Q: An arginine stands among leucines on a helix of our target, the transcriptional regulatory protein RprY from Bacteroidota. What holds a minibinder there?

The target: MKSLSKLSPKENELLRLLALHENDLMPRDLALNKIWKDDNYFTSRSMDVYIAKLRKYLKDDERVEIVNIHGEGFRLITNREDEYI

The starting binder: SKEEIIQKIKEIKEENEEEAKNIPLFRLMLASIRSTPPSERSKYADELFAVIRVLIRHLARKEPELAKELKKVYDKAFQ

Folding the sequences together gives this model.
């Protein structure tokens, strides 16, 4: 299934928060507390699953990447310095 | 005004369905807007405007005429 016609609630909440922090750090604890209402091992693993789903949706967009900032959170990069010519 | 920009984005999606399929970030941002119920759009207003901003920025690289149109609506909604 293409799955892009509708995002699950967690996928959508996470994507919107990443967009709010476009090209900047989205802190892990901020996202867990805002979206999952709890910051623990299990919610952190759940968030990683949704990050992977968002990465899959974006895998063919060479100018866009969700990067893991080790121990701190994630960053939605939308302005990679790819050659535009 | 916020409702106006959301409506304009829906119109752009309908008019540009084929191009949207070929631009993953644009497609994902549209899916985000579509997946946000109208009853909750004011609750998530800042986040939705951020999604729209990302969409405009990406469109400017690929579809500059559409980006100009959407930016006009976006600027009116925030002014």
């Amino acid at each position: 299934m293409k799955s892009l016609s509708k995002l699950s609630p967690k996928e959508n909440e996470l994507l919107r928060l990443l967009a709010l922090h476009e090209n900047d750090l989205m802190p892990r604890d901020l996202a867990l507390n805002k979206i999952w209402k709890d910051d623990n091992y299990f919610t952190s693993r759940s968030m990683d699953v949704y990050i992977a789903k968002l990465r899959k949706y974006l895998k063919d967009d060479e100018r866009v990447e969700i990067v893991n900032i080790h121990g701190e959170g994630f960053r939605l990069i939308t302005n990679r310095e790819d050659e535009y010519i | 005004s916020k409702e106006e920009i959301i409506q304009k984005i829906k119109e752009i999606k309908e008019e540009n369905e084929e191009e949207a399929k070929n631009i993953p970030l644009f497609r994902l941002m549209l899916a985000s807007i579509r997946s946000t119920p109208p009853s909750e759009r004011s609750k998530y207003a800042d986040e939705l405007f951020a999604v729209i901003r990302v969409l405009i920025r990406h469109l400017a690289r690929k579809e500059p005429e559409l980006a100009k149109e959407l930016k006009k609506v976006y600027d009116k909604a925030f002014q």

A: The binder's L25 and L28 rest on target leucines, its S32, S35 and T36 hydrogen-bond to target N12, and its T36 and E47 engage that arginine, R16. Every structure and binding effect here is computed by a model, not measured. Each variant is made from the template, the best design so far, and compared with it.

Q: What comes of M to R at binder position 29 and R to E at 57?

A: Predicted affinity is far lower, and no reliable pose emerges. M29 touches target L15 and R57 pairs with target E22, so the mutations plausibly put charge against a leucine and turn attraction into repulsion.

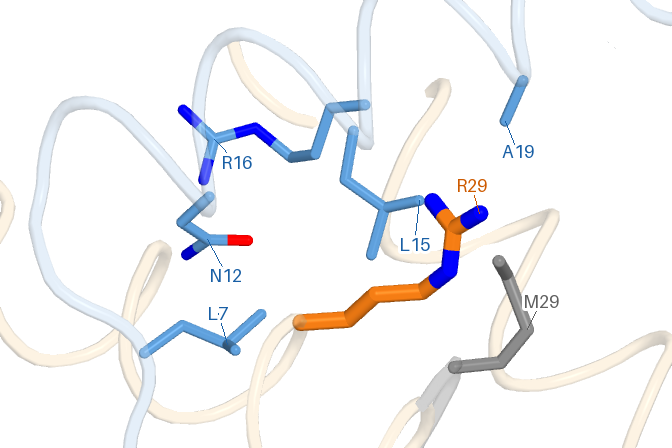
M to R at 29, overlaid on the earlier pose near target L15 and R16, with old side chain gray, new orange and target residues blue. Here and below, any dashes link polar atoms that lie close in one sampled model; the text goes by what most predictions agree on, which may be fewer bonds.

Q: And S to L at position 32, with K to E at 62?

A: The pair is computed to be very unfavorable, with no dependable placement. Leucine lacks serine's hydroxyl for bonding to target N12, which may outweigh removing K62's positive charge from beside target R63.

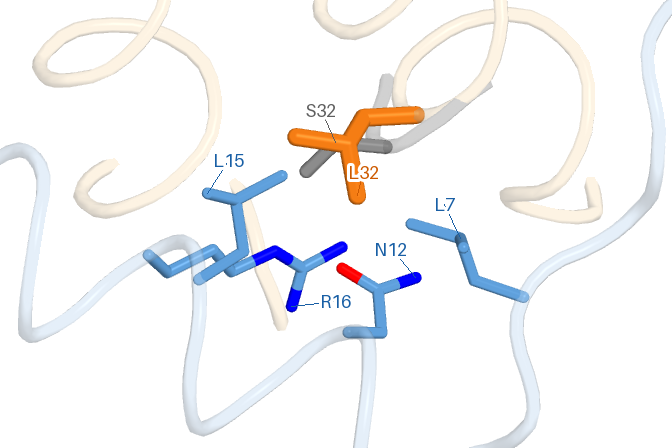
S to L at 32, near target N12 and L15.

Q: What about T to I at position 36 and V to I at 54?

A: It is far inferior by the score, and its pose is uncertain. Isoleucine cannot reproduce T36's hydrogen bonds to target N12 and R16, whereas position 54 merely gains a carbon beside target A19 and E22.

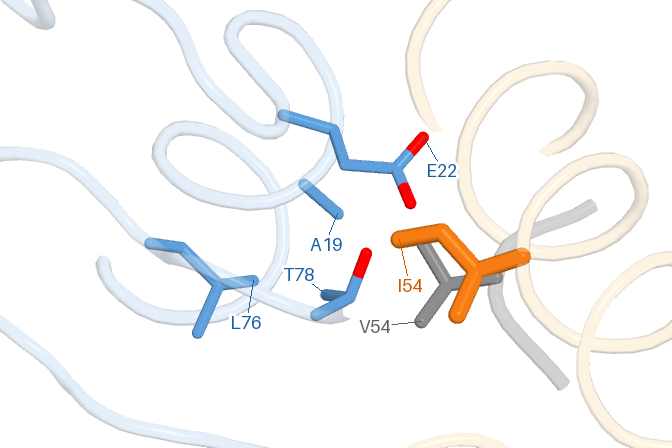
V to I at 54, near target A19 and E22.

Q: Suppose L becomes Y at position 28, and H becomes Y at 58?

A: Predicted affinity is much lower, without a trustworthy pose. L28 nestles among target L4, L7, L15, Y57 and L58, where tyrosine may be too bulky. H58's hydrogen bond to target D61 is also at stake.

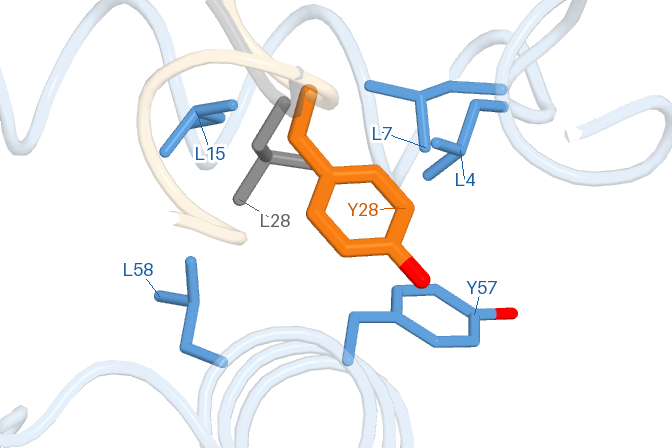
L to Y at 28, among target L7, L15, Y57 and L58.

Q: How do S to L at position 35 and D to E at 46 fare?

A: They are computed to be unfavorable, and the binder's placement is unclear. D46 only grazes target L20, so losing S35's hydrogen bond to the backbone of target L7 seems the likelier cost.

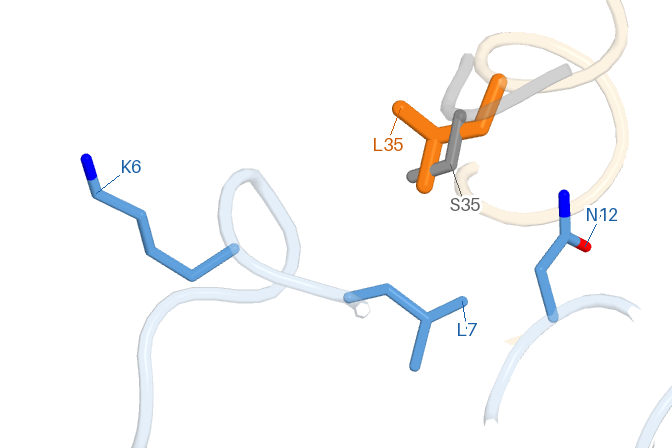
S to L at 35, near target L7 and N12.

Q: What of E to Q at position 47 and L to M at 48?

A: This variant is superior by the score and becomes the template. Q47 trades salt bridges with target R16 and K34 for a hydrogen bond to R16, which M48 only brushes. Binder E40 now pairs with R16, so the charge pairing may simply have moved.

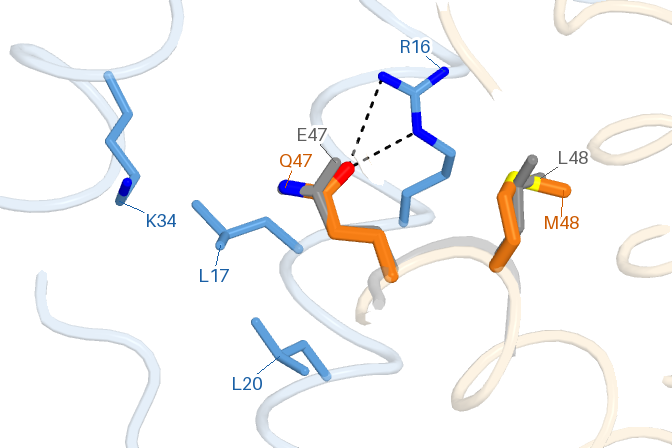
E to Q at 47 and L to M at 48, near target R16 and K34.

Q: Take K to E at position 13, with S to R at 32.

A: Predicted affinity is far lower, and the pose is unresolved. K13 has no lasting target contact, which points toward position 32: arginine is probably too long to replace serine against target N12.

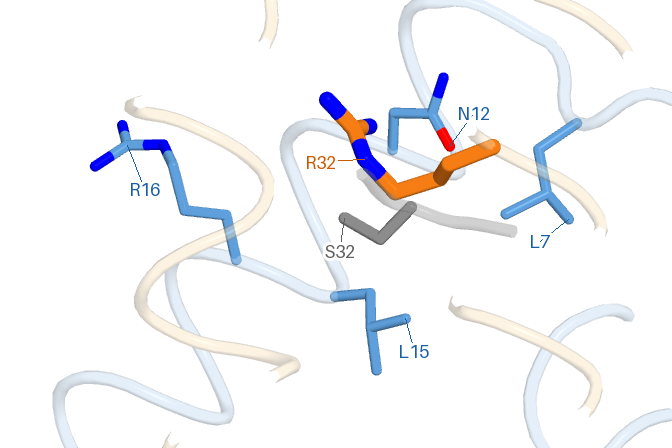
S to R at 32, near target N12 and R16.

Q: And K to E at position 8, with V to I at 54?

A: The combination is computed to be favorable, and both mutations carry forward. The pose shifts: E8 hydrogen-bonds to target Y50, and the binder's first helix reaches target F42. I54 covers target A19 as well as E22. Its success here suggests that position 36 caused the earlier loss.

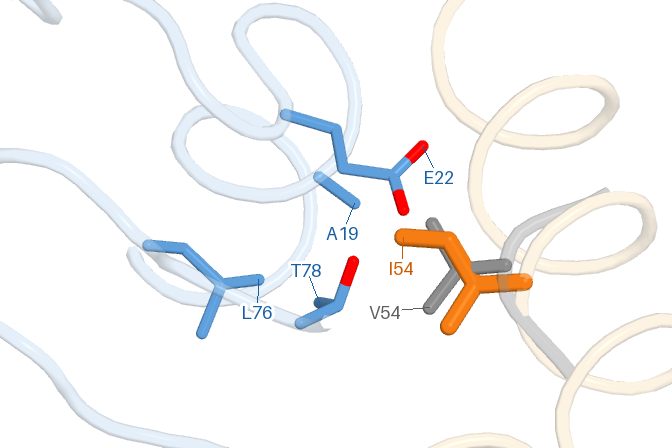
V to I at 54, beside target A19 and E22.

Q: What happens with I to N at position 9 and T to Q at 36?

A: The result is far inferior by the score, with no convincing pose. Asparagine offers less nonpolar surface where I9 lies against target R45, S46 and V49. Glutamine can hydrogen-bond, but may overreach threonine's partners, target N12 and R16.

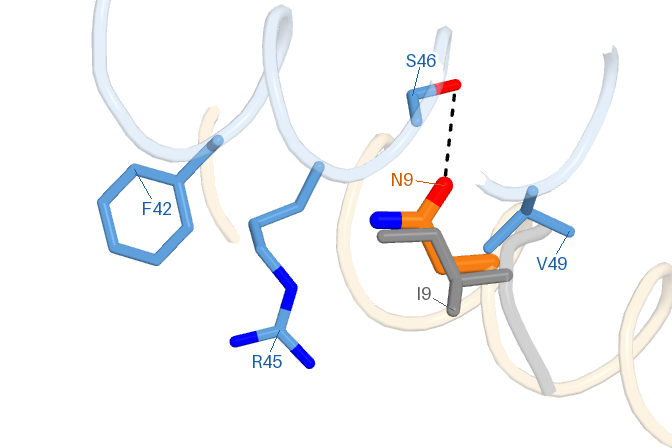
I to N at 9, near target R45, S46 and V49.

Q: How about D to G at position 46 and Q to M at 47?

A: Predicted affinity is much lower. Glycine gives up most of D46's contact with target L20 and may loosen the helix. Methionine still touches target R16, but without glutamine's hydrogen bond.

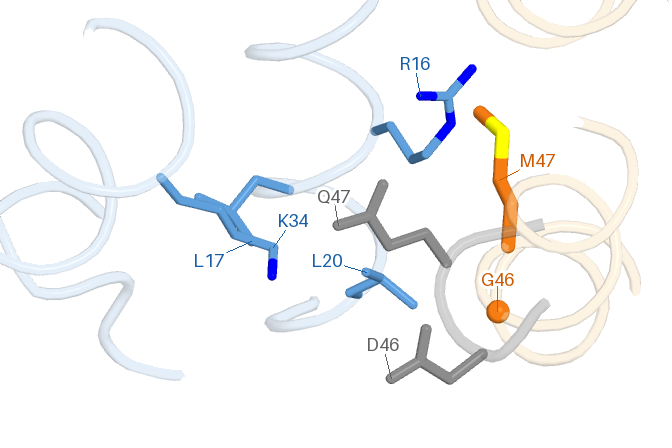
D to G at 46 and Q to M at 47, near target R16 and L20.

Q: And L to F at position 25, with M back to L at 48?

A: That is inferior by the score. F25 keeps target L58 and V64 but loses T78 and the backbone hydrogen bond to D61, suggesting the ring fits less well. Either residue at 48 scarcely reaches target R16.

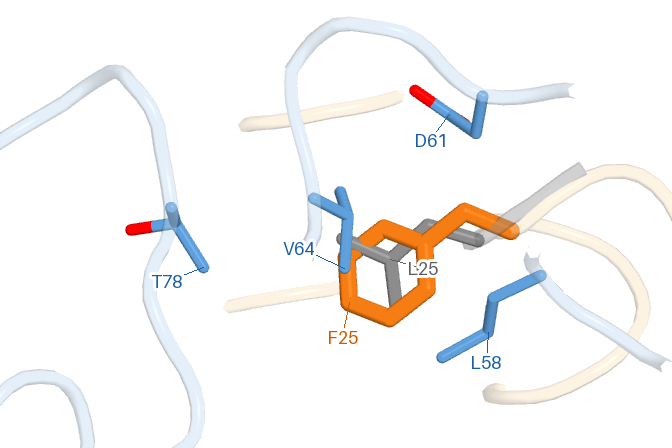
L to F at 25, among target L58, D61, V64 and T78.

Q: What follows from I to H at position 12 and N to M at 16?

A: Predicted affinity is higher, making this the template. The pose shifts again. I12 touches target V49, Y50 and K53, and N16 meets K53 and K56, yet neither replacement keeps a steady contact. The first helix leaves target F42, while binder P24 regains target D61. These contacts do not explain the gain.

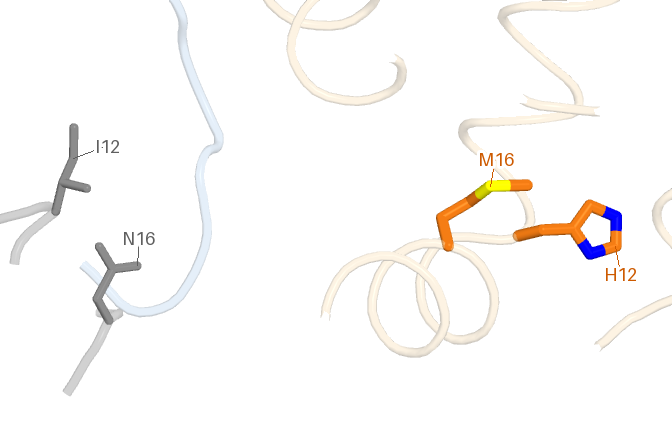
I to H at 12 and N to M at 16, with the old binder overlaid on the new pose and no target residue near enough to draw.

Q: Consider A to S at position 31, with T to I at 36.

A: Together they are computed to be strongly unfavorable. S31 loses alanine's snug contact with target L4 and L7. I36 leans on target R16 but bonds to neither it nor N12. Both changes plausibly hurt.

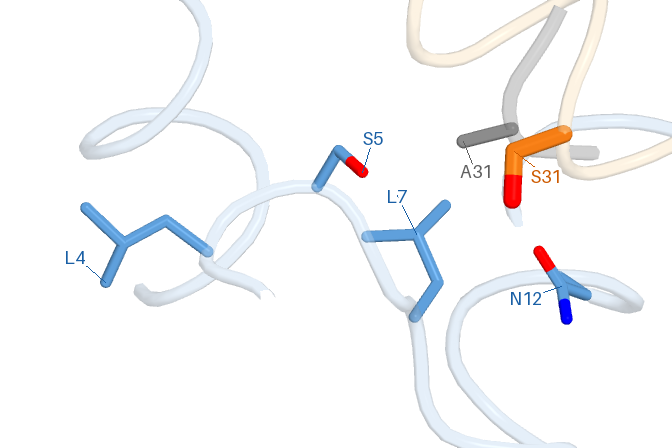
A to S at 31, near target L4, L7 and N12.

Q: What if T to I at position 36 accompanies Q to E at 47?

A: By the score, it is far inferior. E47 forms a salt bridge with target K34, but positions 36 and 47 both stop hydrogen-bonding to target R16, and binder S32 switches from target N12 to R16. The new charge pair apparently cannot compensate.

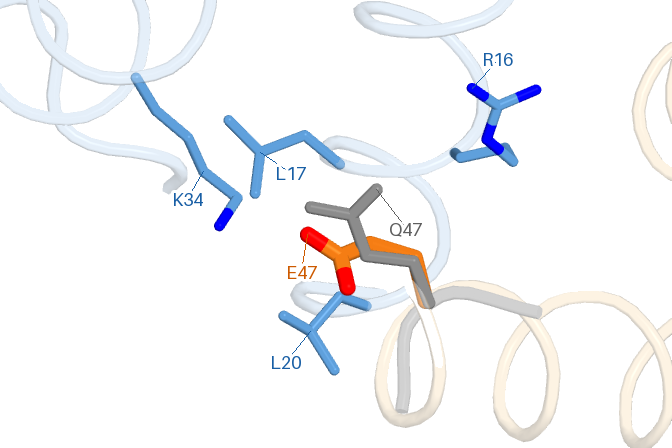
Q to E at 47, near target R16, L20 and K34.

Q: And L to M at position 28, with S to T at 32?

A: Predicted affinity is far lower, with no credible pose. Flexible methionine may fit the target's leucine cluster less well, and threonine keeps the hydroxyl but adds a methyl that could crowd target N12.

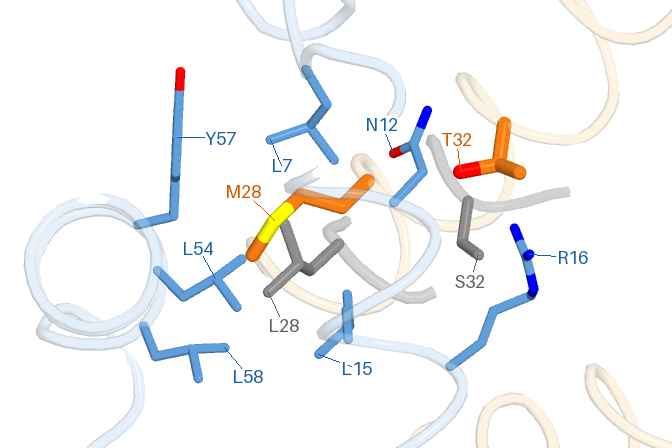
L to M at 28 and S to T at 32, near target L7, N12, L15 and L58.

Q: How does P to L at position 24 do with S to Y at 32?

A: It is computed to be highly unfavorable, and the pose is doubtful. P24 lies against target L58 and D61, though position 32 is the recurring suspect: every larger residue tried beside target N12 accompanies a steep loss.

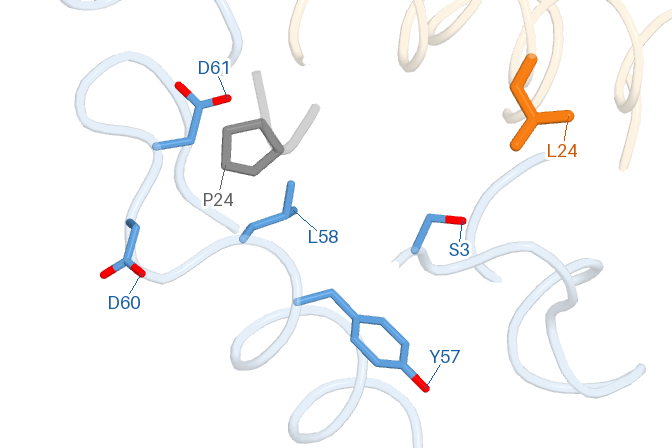
P to L at 24, overlaid on the earlier pose near target L58 and D61.

Q: What about Q to E at position 47 and M to D at 48?

A: Predicted affinity is much lower. E47 pairs with target K34 and D48 with target R16, but R16 loses its bonds to binder T36, E40 and position 47. The added acids seem to displace a better arrangement.

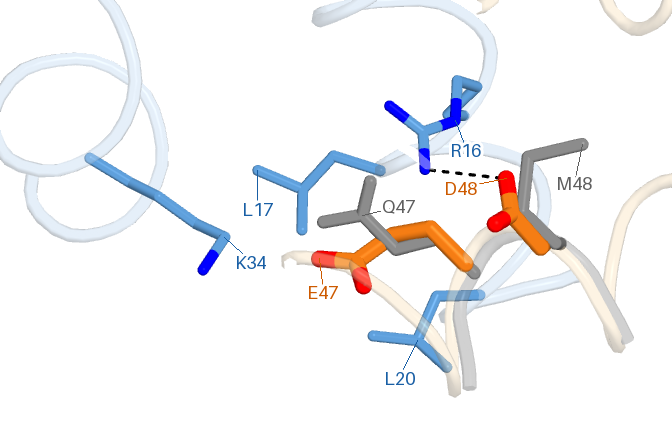
Q to E at 47 and M to D at 48, near target R16 and K34.

Q: And A to S at position 31, with E to D at 40?

A: This is far inferior by the score. S31 bonds to the backbone of target S5 but leaves L4. D40, perhaps too short, loses the salt bridge to target R16, whose hydrogen bonds to binder T36 and Q47 also disappear.

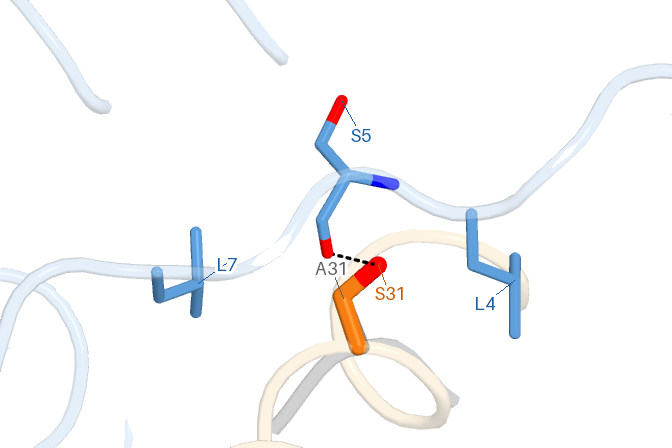
A to S at 31, near target L4, S5 and L7.

Q: Which design is best overall?

A: The template carrying E8, H12, M16, Q47, M48 and I54, whose predicted affinity is far higher than the start's and whose modelled interface is confident.

Its sequence: SKEEIIQEIKEHKEEMEEEAKNIPLFRLMLASIRSTPPSERSKYADQMFAVIRILIRHLARKEPELAKELKKVYDKAFQ

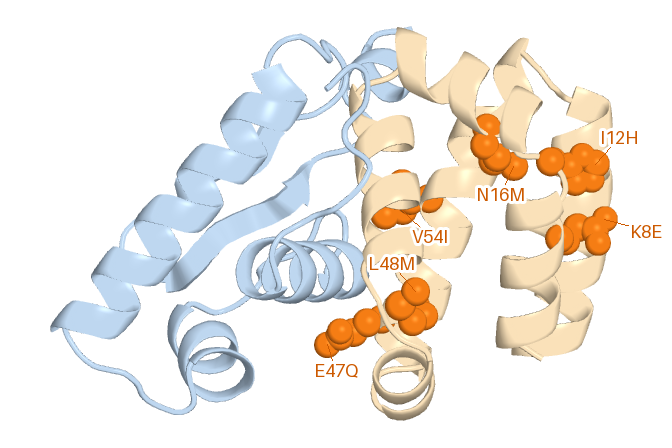
The final complex, target pale blue and binder pale orange, with side chains that differ from the start as orange spheres.

Q: What does this target want from a binder?

A: Mutations come in pairs, so individual preferences are inferences. The predictions favor leucines at binder positions 25 and 28 and alanine at 31, against the target's leucine patch. Small hydroxyl side chains, S32, S35 and T36, suit the region around target N12. Target R16 is best surrounded by T36, E40 and neutral Q47, while I54 covers target A19 and R57 pairs with target E22. The predictions discourage aromatic rings at 25 or 28, anything larger than serine at 32, nonpolar replacements at 35 or 36, and extra acids at 47 and 48.